Student: How does a nanobody grip a site where tryptophans, methionines and other greasy side chains lie among charges of both signs? The target is a DUF2750 domain-containing protein from Pseudomonadota.

Target sequence: MSNSLSPKEINDVLALDADDRYDYLVAQVVQQKKIWSLHSERGWVMVSTDQEECLPIWPDEAFATPWITEDWSDCKPVAIKLEDWIKRWLPGMQGDGIAIAVFPGNGEDGMVVDPEELRASLVEAMTAG

Starting nanobody: QVQLVESGGGLVQAGGSLRLSCAVSGRTDDVILVGWFRQAPGKEREFVAGIFVIVDLTYVADSAKGRFTISRDNAKNSVYLQMDSLKPEDTALYYCAASTRFIWYDQRRESNFQYWGQGTQVTVSS

In silico complex, binder last:
Amino acid sequence: MSNSLSPKEINDVLALDADDRYDYLVAQVVQQKKIWSLHSERGWVMVSTDQEECLPIWPDEAFATPWITEDWSDCKPVAIKLEDWIKRWLPGMQGDGIAIAVFPGNGEDGMVVDPEELRASLVEAMTAG
Amino acid sequence: QVQLVESGGGLVQAGGSLRLSCAVSGRTDDVILVGWFRQAPGKEREFVAGIFVIVDLTYVADSAKGRFTISRDNAKNSVYLQMDSLKPEDTALYYCAASTRFIWYDQRRESNFQYWGQGTQVTVSS
């Protein structure tokens, strides 16, 4: 698997709707064994929905990096190993009431799921071979 | 329970360097975040640097940027603070602190750290 995406590949993926971006992320995370989010000097970047704080995640650095503009210009992309994500991050997020914004698009929110829902999707994808 | 022991403090001339160590013991697998704080005479304790040990993510207070580096050695269960270009204003009692909970915001706030060492004195002379 290449470690970089072409501009056309990026644009094709970004044209997917939220459901298809969710499926793309699950497949890519299982294959690449890592998940991307953003960290600033103030803490982890969060997006708010009506009643929830959500950690945004992306399947590749290439999709997270364009978000480092304006109010987020001090952010760094951070890779999280899939094993740590499942064993430590998702349980910690569940315990703290942090939801997940899966693969926000340009100007669009991603699907918002609870940590257990994403864990189940990831585990199913890992076993479906 | 997590225990923290600092070492490496001492007297150093301005412009010099010093490396502090924080030995972490006990339930070390539960540790998510380690931070360094300092308290100068007559001042409030303030954040210096932190490391998310689960992703090797570091962050440093503005007053220490470019001069201090935080790192870890998993084999020794230790976290280090490398302090370069030291100034008299860096004179303080330096504490290592740890959290076993995720800290999503305010990662610099001392009330978010559950475990603390005894402190090690750093004195920077003119």

Tutor: It has to cover the nonpolar surface while leaving the polar groups with partners or water. All structures and outcomes here are computed predictions, and none comes from an assay. Residues are numbered sequentially along each chain, without an antibody scheme.

Student: What does the binder's Phe102 to Met do?

Tutor: Phe102, in CDR3, rests against the target's Arg88, Trp89 and Gly92. The mutant scores below the starting design and has no reliable binding pose. Flexible methionine may fit this surface less firmly than a ring. The start remains the working design.

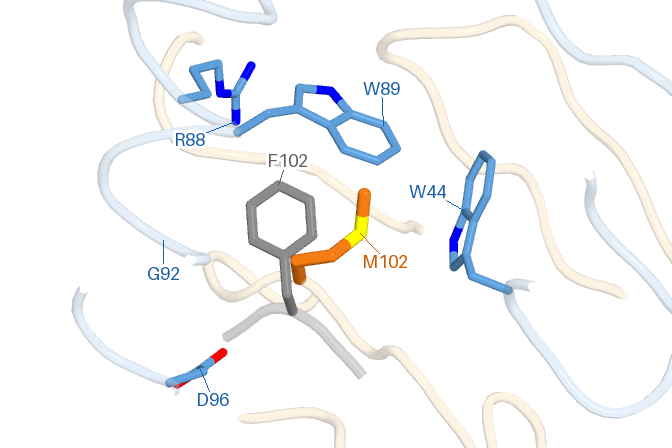
Phe102 to Met near Arg88, Trp89 and Gly92, with the old side chain gray, the new one orange and target residues blue. Dashes in these pictures mark polar contacts in a single prediction; only those that persist from model to model count as bonds in the text.

Student: What about Leu57 to Ile, Phe102 to Ile and Tyr105 to Lys together?

Tutor: Leu57, in CDR2, lies against the target's His39, Trp44 and Val78. Tyr105, in CDR3, touches the target's Met46 and hydrogen-bonds to Glu53. This mutant is expected to enhance affinity and becomes the working design. Ile57 keeps leucine's partners, Ile102 sits on Trp89, and Lys105 only grazes the target. The binder's Tyr59 gains packing and a hydrogen bond with His39, while its Asp62 no longer lies near the like-charged target Glu41. Either change could help, but no single mutation can take the credit.

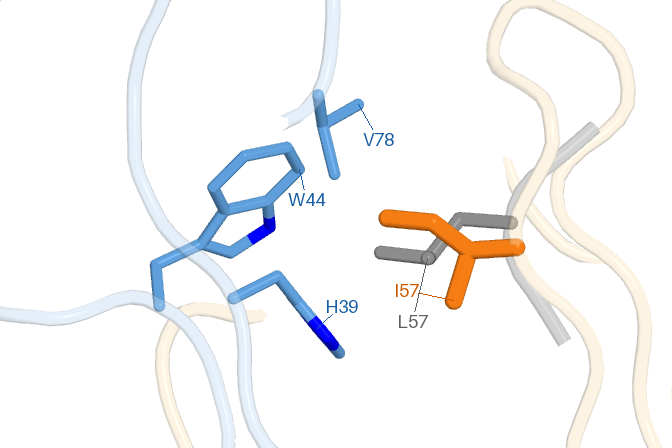
Leu57 to Ile beside the target's His39, Trp44 and Val78.

Student: And Asp106 to Trp with Gln107 to His, in CDR3?

Tutor: Asp106 makes a backbone-to-backbone hydrogen bond with the target's Arg42, and Gln107 now just brushes His39 and the Arg42 to Trp44 stretch. The pair scores far below the working design, with no dependable pose. Bulkier side chains might disturb the backbone pairing, though their effects can't be separated.

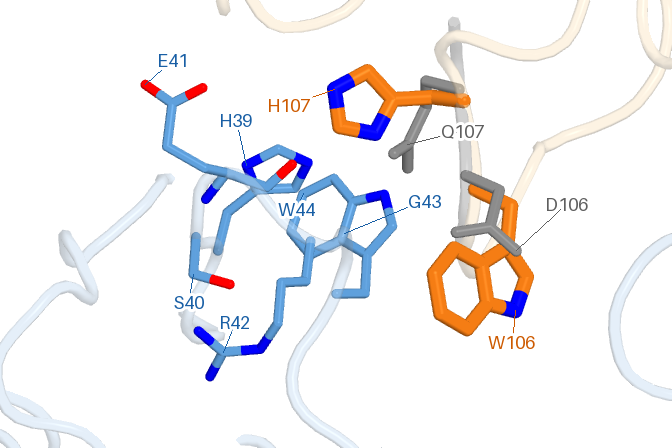
Asp106 to Trp and Gln107 to His beside the target's His39 to Trp44 segment.

Student: Suppose the binder takes Ile57 to Leu, Arg101 to Lys and Ile102 to Pro.

Tutor: Ile57 covers the target's His39, Trp44 and Val78, Ile102 touches Trp89, and Arg101 has no lasting target contact. The combination is expected to reduce affinity sharply, and no convincing pose emerges. Leucine was accommodated at 57 in the starting design, so I suspect proline's constraint on the CDR3 backbone, but that isn't isolated.

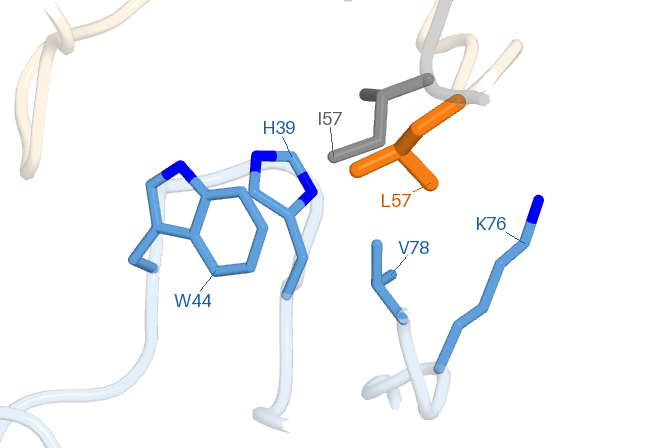
Ile57 to Leu near the target's His39, Trp44 and Val78.

Student: What about Ile102 to Arg alone?

Tutor: Ile102 supplies a nonpolar contact with the target's Trp89. With arginine, the mutant scores far below the working design and its placement is uncertain. A long, positive side chain probably suits a spot beside Trp89 and the positive Arg88 poorly.

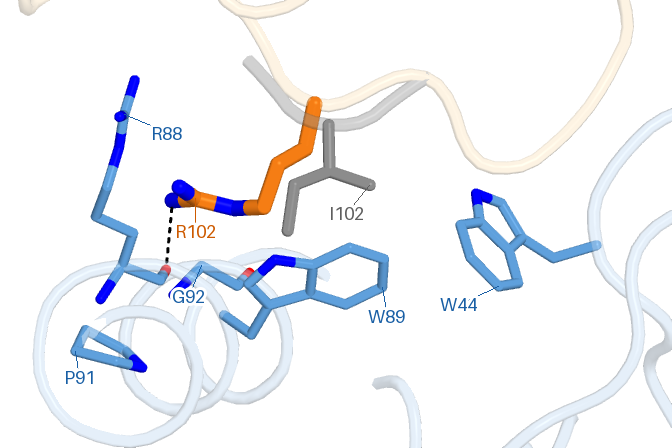
Ile102 to Arg near the target's Arg88, Trp89 and Gly92.

Student: And its neighbor, Ile103 to Tyr?

Tutor: Ile103 hardly reaches the target's Trp44. Tyrosine is expected to reduce affinity greatly, and the model finds no trustworthy pose. The contacts don't explain this, although the larger ring might alter the shape of CDR3.

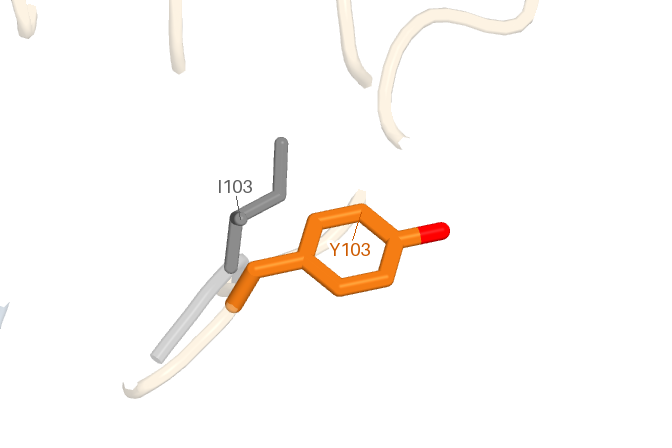
Ile103 to Tyr, with no target residue close enough to be drawn.

Student: What happens with Ile32 to Val in CDR1?

Tutor: Ile32 makes only glancing contact with the target's Arg88. The valine mutant scores above the working design and replaces it. Val32 packs against Arg88, although the binder's Val31 loses its backbone hydrogen bond to that residue. The shorter side chain may let the loop settle more comfortably against the arginine.

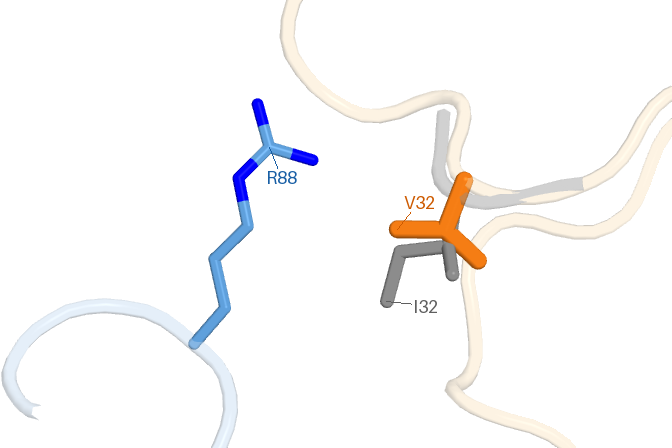
Ile32 to Val beside the target's Arg88.

Student: How do Phe52 to Ile and Ile54 to Val fare in CDR2?

Tutor: Phe52 by now only skims the target's Trp44, while Ile54 lies on Arg88 and Trp89. The pair is expected to enhance affinity, and both are carried forward. Ile52 touches His39, and Val54 keeps its predecessor's partners. The binder's Val55 now reaches Trp89, and its Trp104 adds packing against Gly92 and Asp96. In exchange, Tyr59 leaves His39 and Ile57 leaves Trp44. Together, the smaller side chains may allow a closer fit against the target's helical face.

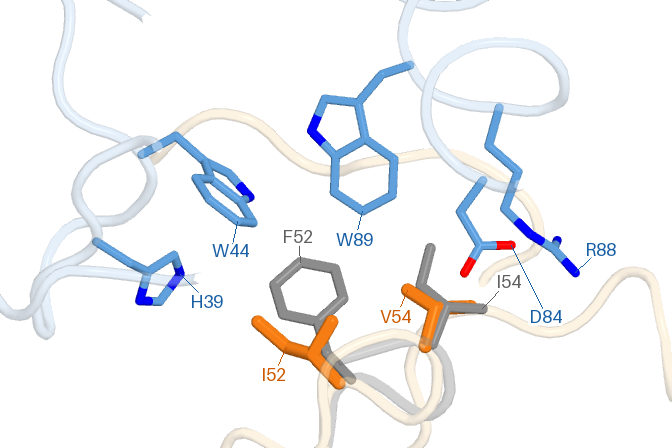
Phe52 to Ile and Ile54 to Val near the target's His39, Trp44, Arg88 and Trp89.

Student: What about Ile52 to Ser with Asp106 to Asn?

Tutor: Ile52 leans on the target's His39, and Asp106 pairs with the backbone of Arg42. This mutant scores far below the working design. Asn106 keeps the backbone bond, but Ser52 finds no stable partner. The binder's Tyr59 and Ile57 recover their lost contacts, while Val54 and Val55 leave Trp89 and Ile102 loses a contact with Arg88. Weaker packing on that helix may be the cost, and either mutation could be responsible.

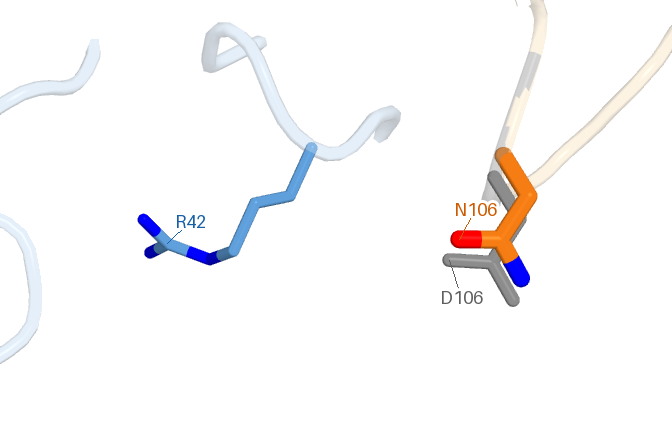
Asp106 to Asn beside the target's Arg42.

Student: And Val55 to Ile, Asp106 to Met and Gln107 to Ala?

Tutor: Val55 nestles among the target's Trp44, Val78 and Trp89. Asp106 has its backbone bond, and Gln107 currently hydrogen-bonds to His39. A large reduction in affinity is expected, with no well-defined pose. Crowding at 55, the loss of glutamine's bond or the loss of aspartate could each contribute.

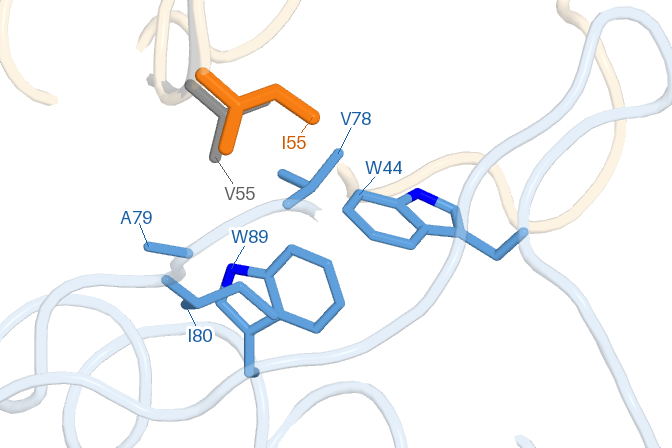
Val55 to Ile among the target's Trp44, Val78, Ile80 and Trp89.

Student: What does Lys105 to Pro do?

Tutor: In the working design, Lys105 now forms a salt bridge with the target's Glu53. Proline scores far below it and leaves the pose unresolved. It removes the charge and restricts the backbone between binder residues 104 and 106, which both pair with the target's main chain. That restriction could matter as much as the salt bridge.

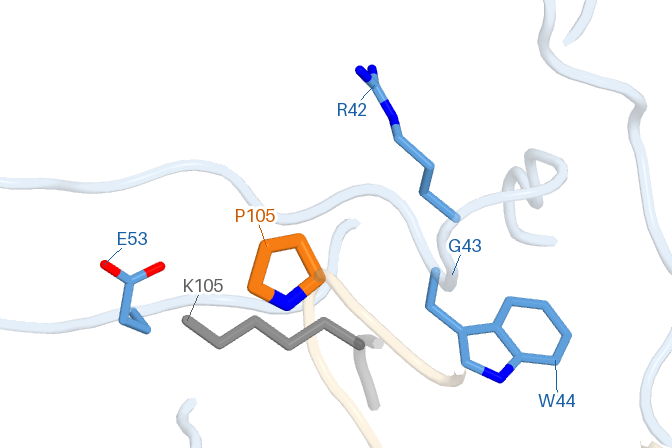
Lys105 to Pro near the target's Arg42, Gly43, Trp44 and Glu53.

Student: What about Ile52 to Gln?

Tutor: Ile52 offers the target's His39 only nonpolar contact. Glutamine is expected to enhance affinity, and it enters the working design. Gln52 hydrogen-bonds to His39, as does the binder's Tyr59 once more. Ile57 regains Trp44, and Val54 adds the target's Asp84. An amide with enough reach seems to suit the histidine's polar ring, whereas the shorter serine made no lasting contact.

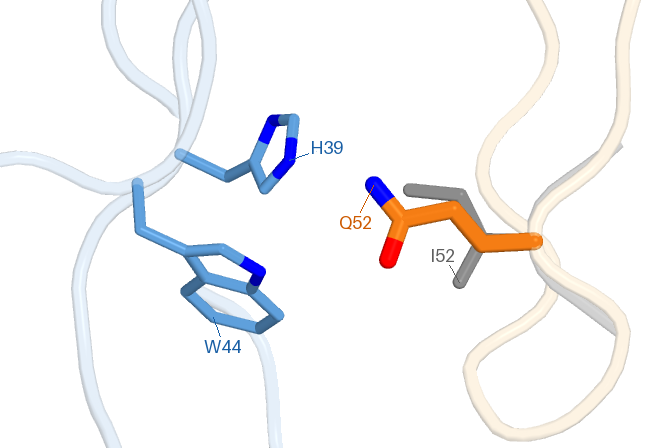
Ile52 to Gln beside the target's His39 and Trp44.

Student: And Trp104 to Tyr in CDR3?

Tutor: Trp104 lies among the target's Trp44, Met46, Trp89, Gly92, Met93, Asp96 and Ile98. It hydrogen-bonds to Asp96 and pairs with Trp44 through the backbone. The mutant scores far below the working design. Tyr104 preserves those bonds but no longer packs against Trp44, Trp89 or Gly92. The binder's Val54 and Val55 also leave Trp89, with Val55 picking up Ile80, and Gln52 loses His39. The smaller ring apparently can't fill the pocket as tryptophan does.

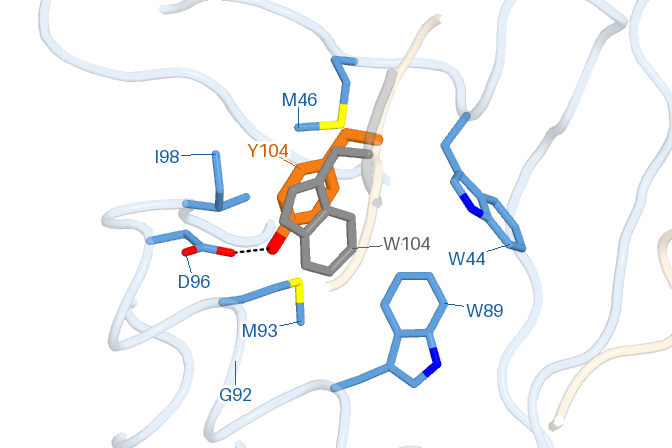
Trp104 to Tyr among the target's Trp44, Met46, Trp89, Met93, Asp96 and Ile98.

Student: How about Gln52 to Val with Ile102 to Pro?

Tutor: Gln52 bonds to the target's His39, and Ile102 rests on Arg88 and Trp89. Together the mutations are expected to reduce affinity steeply, and no credible pose is found. Valine can't make glutamine's side-chain bond, and proline may distort CDR3. Both mutants carrying Pro102 fare badly, but each has other changes too.

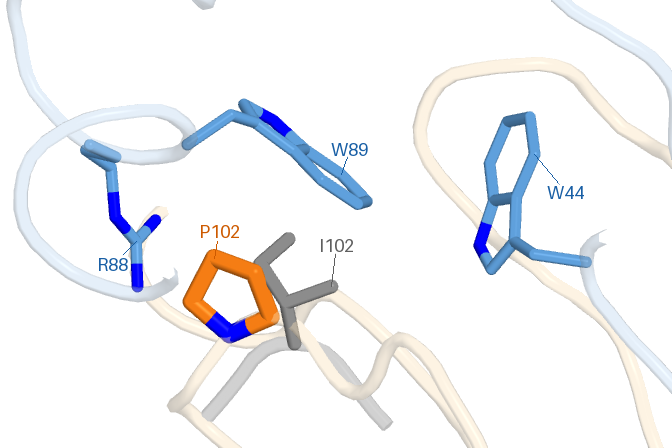
Ile102 to Pro near the target's Trp44, Arg88 and Trp89.

Student: What happens with Ile57 to Thr?

Tutor: Ile57 spans the target's His39, Trp44 and Val78. Threonine scores far below it, without a settled pose. Both are branched near the backbone, but threonine is smaller and carries a hydroxyl, so it probably covers this largely nonpolar patch less well than isoleucine or leucine.

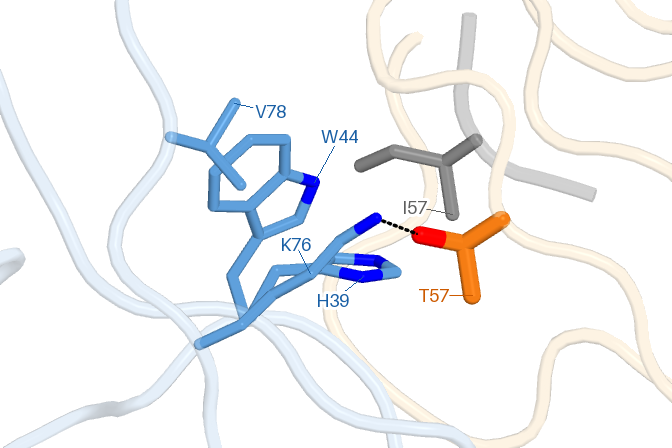
Ile57 to Thr beside the target's His39, Trp44 and Val78.

Student: And Asp106 to Pro?

Tutor: Asp106 still makes its backbone hydrogen bond with the target's Arg42. The mutation is expected to reduce affinity substantially. Pro106 touches Arg42, but the bond is gone, plausibly because proline has no backbone NH and restricts the loop. That bond may not be the whole story, since the Asn106 mutant keeps it and also fares poorly, albeit alongside Ser52.

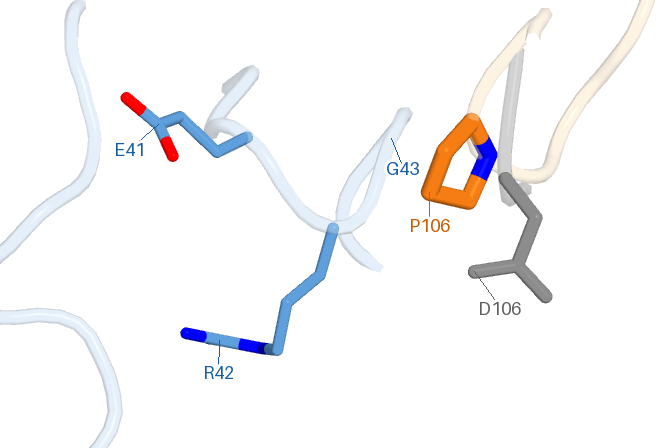
Asp106 to Pro beside the target's Glu41, Arg42 and Gly43.

Student: Which design comes out best overall?

Tutor: The working design that gained Gln52. It scores far above the start and has a confidently predicted interface. Its mutations are Ile32 to Val, Phe52 to Gln, Ile54 to Val, Leu57 to Ile, Phe102 to Ile and Tyr105 to Lys.

Final sequence: QVQLVESGGGLVQAGGSLRLSCAVSGRTDDVVLVGWFRQAPGKEREFVAGIQVVVDITYVADSAKGRFTISRDNAKNSVYLQMDSLKPEDTALYYCAASTRIIWKDQRRESNFQYWGQGTQVTVSS

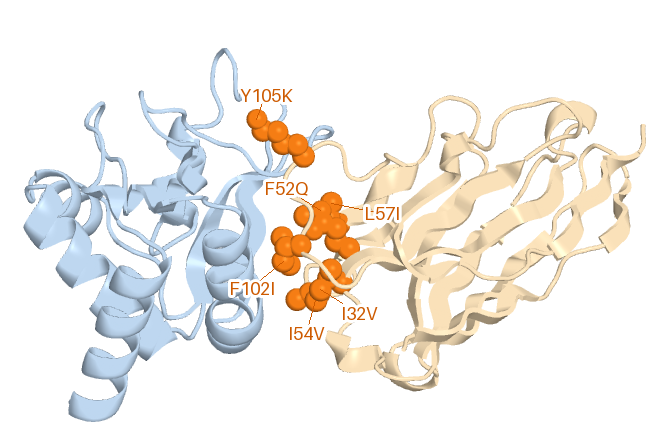
The whole final complex, with the target pale blue, the binder pale orange and side chains that differ from the start as orange spheres.

Student: So what does this target want from a binder?

Tutor: The predictions favor tryptophan at binder position 104, filling the pocket around the target's Trp44, Met46 and Trp89 and bonding to Asp96. They favor a CDR3 backbone able to pair with Trp44 and Arg42, with aspartate kept at 106. Compact, branched nonpolar side chains suit the surrounding surface: Val32, Val54 and Ile102 against the target's Arg88, and Val54, Val55 and Ile102 against Trp89, with Ile57 over Trp44 and Val78.

The target's His39 is well served by hydrogen-bonding partners, Gln52 and Tyr59. The binder's Asp29 makes a backbone hydrogen bond to Arg88, and its Arg108 forms a salt bridge with Glu41. Lys105 rests on Met46 in the final model, and its bridge to Glu53 comes and goes.

The predictions disfavor a smaller ring at 104, threonine at 57, methionine or arginine at 102, tyrosine at 103, and proline at 105, 106 and possibly 102.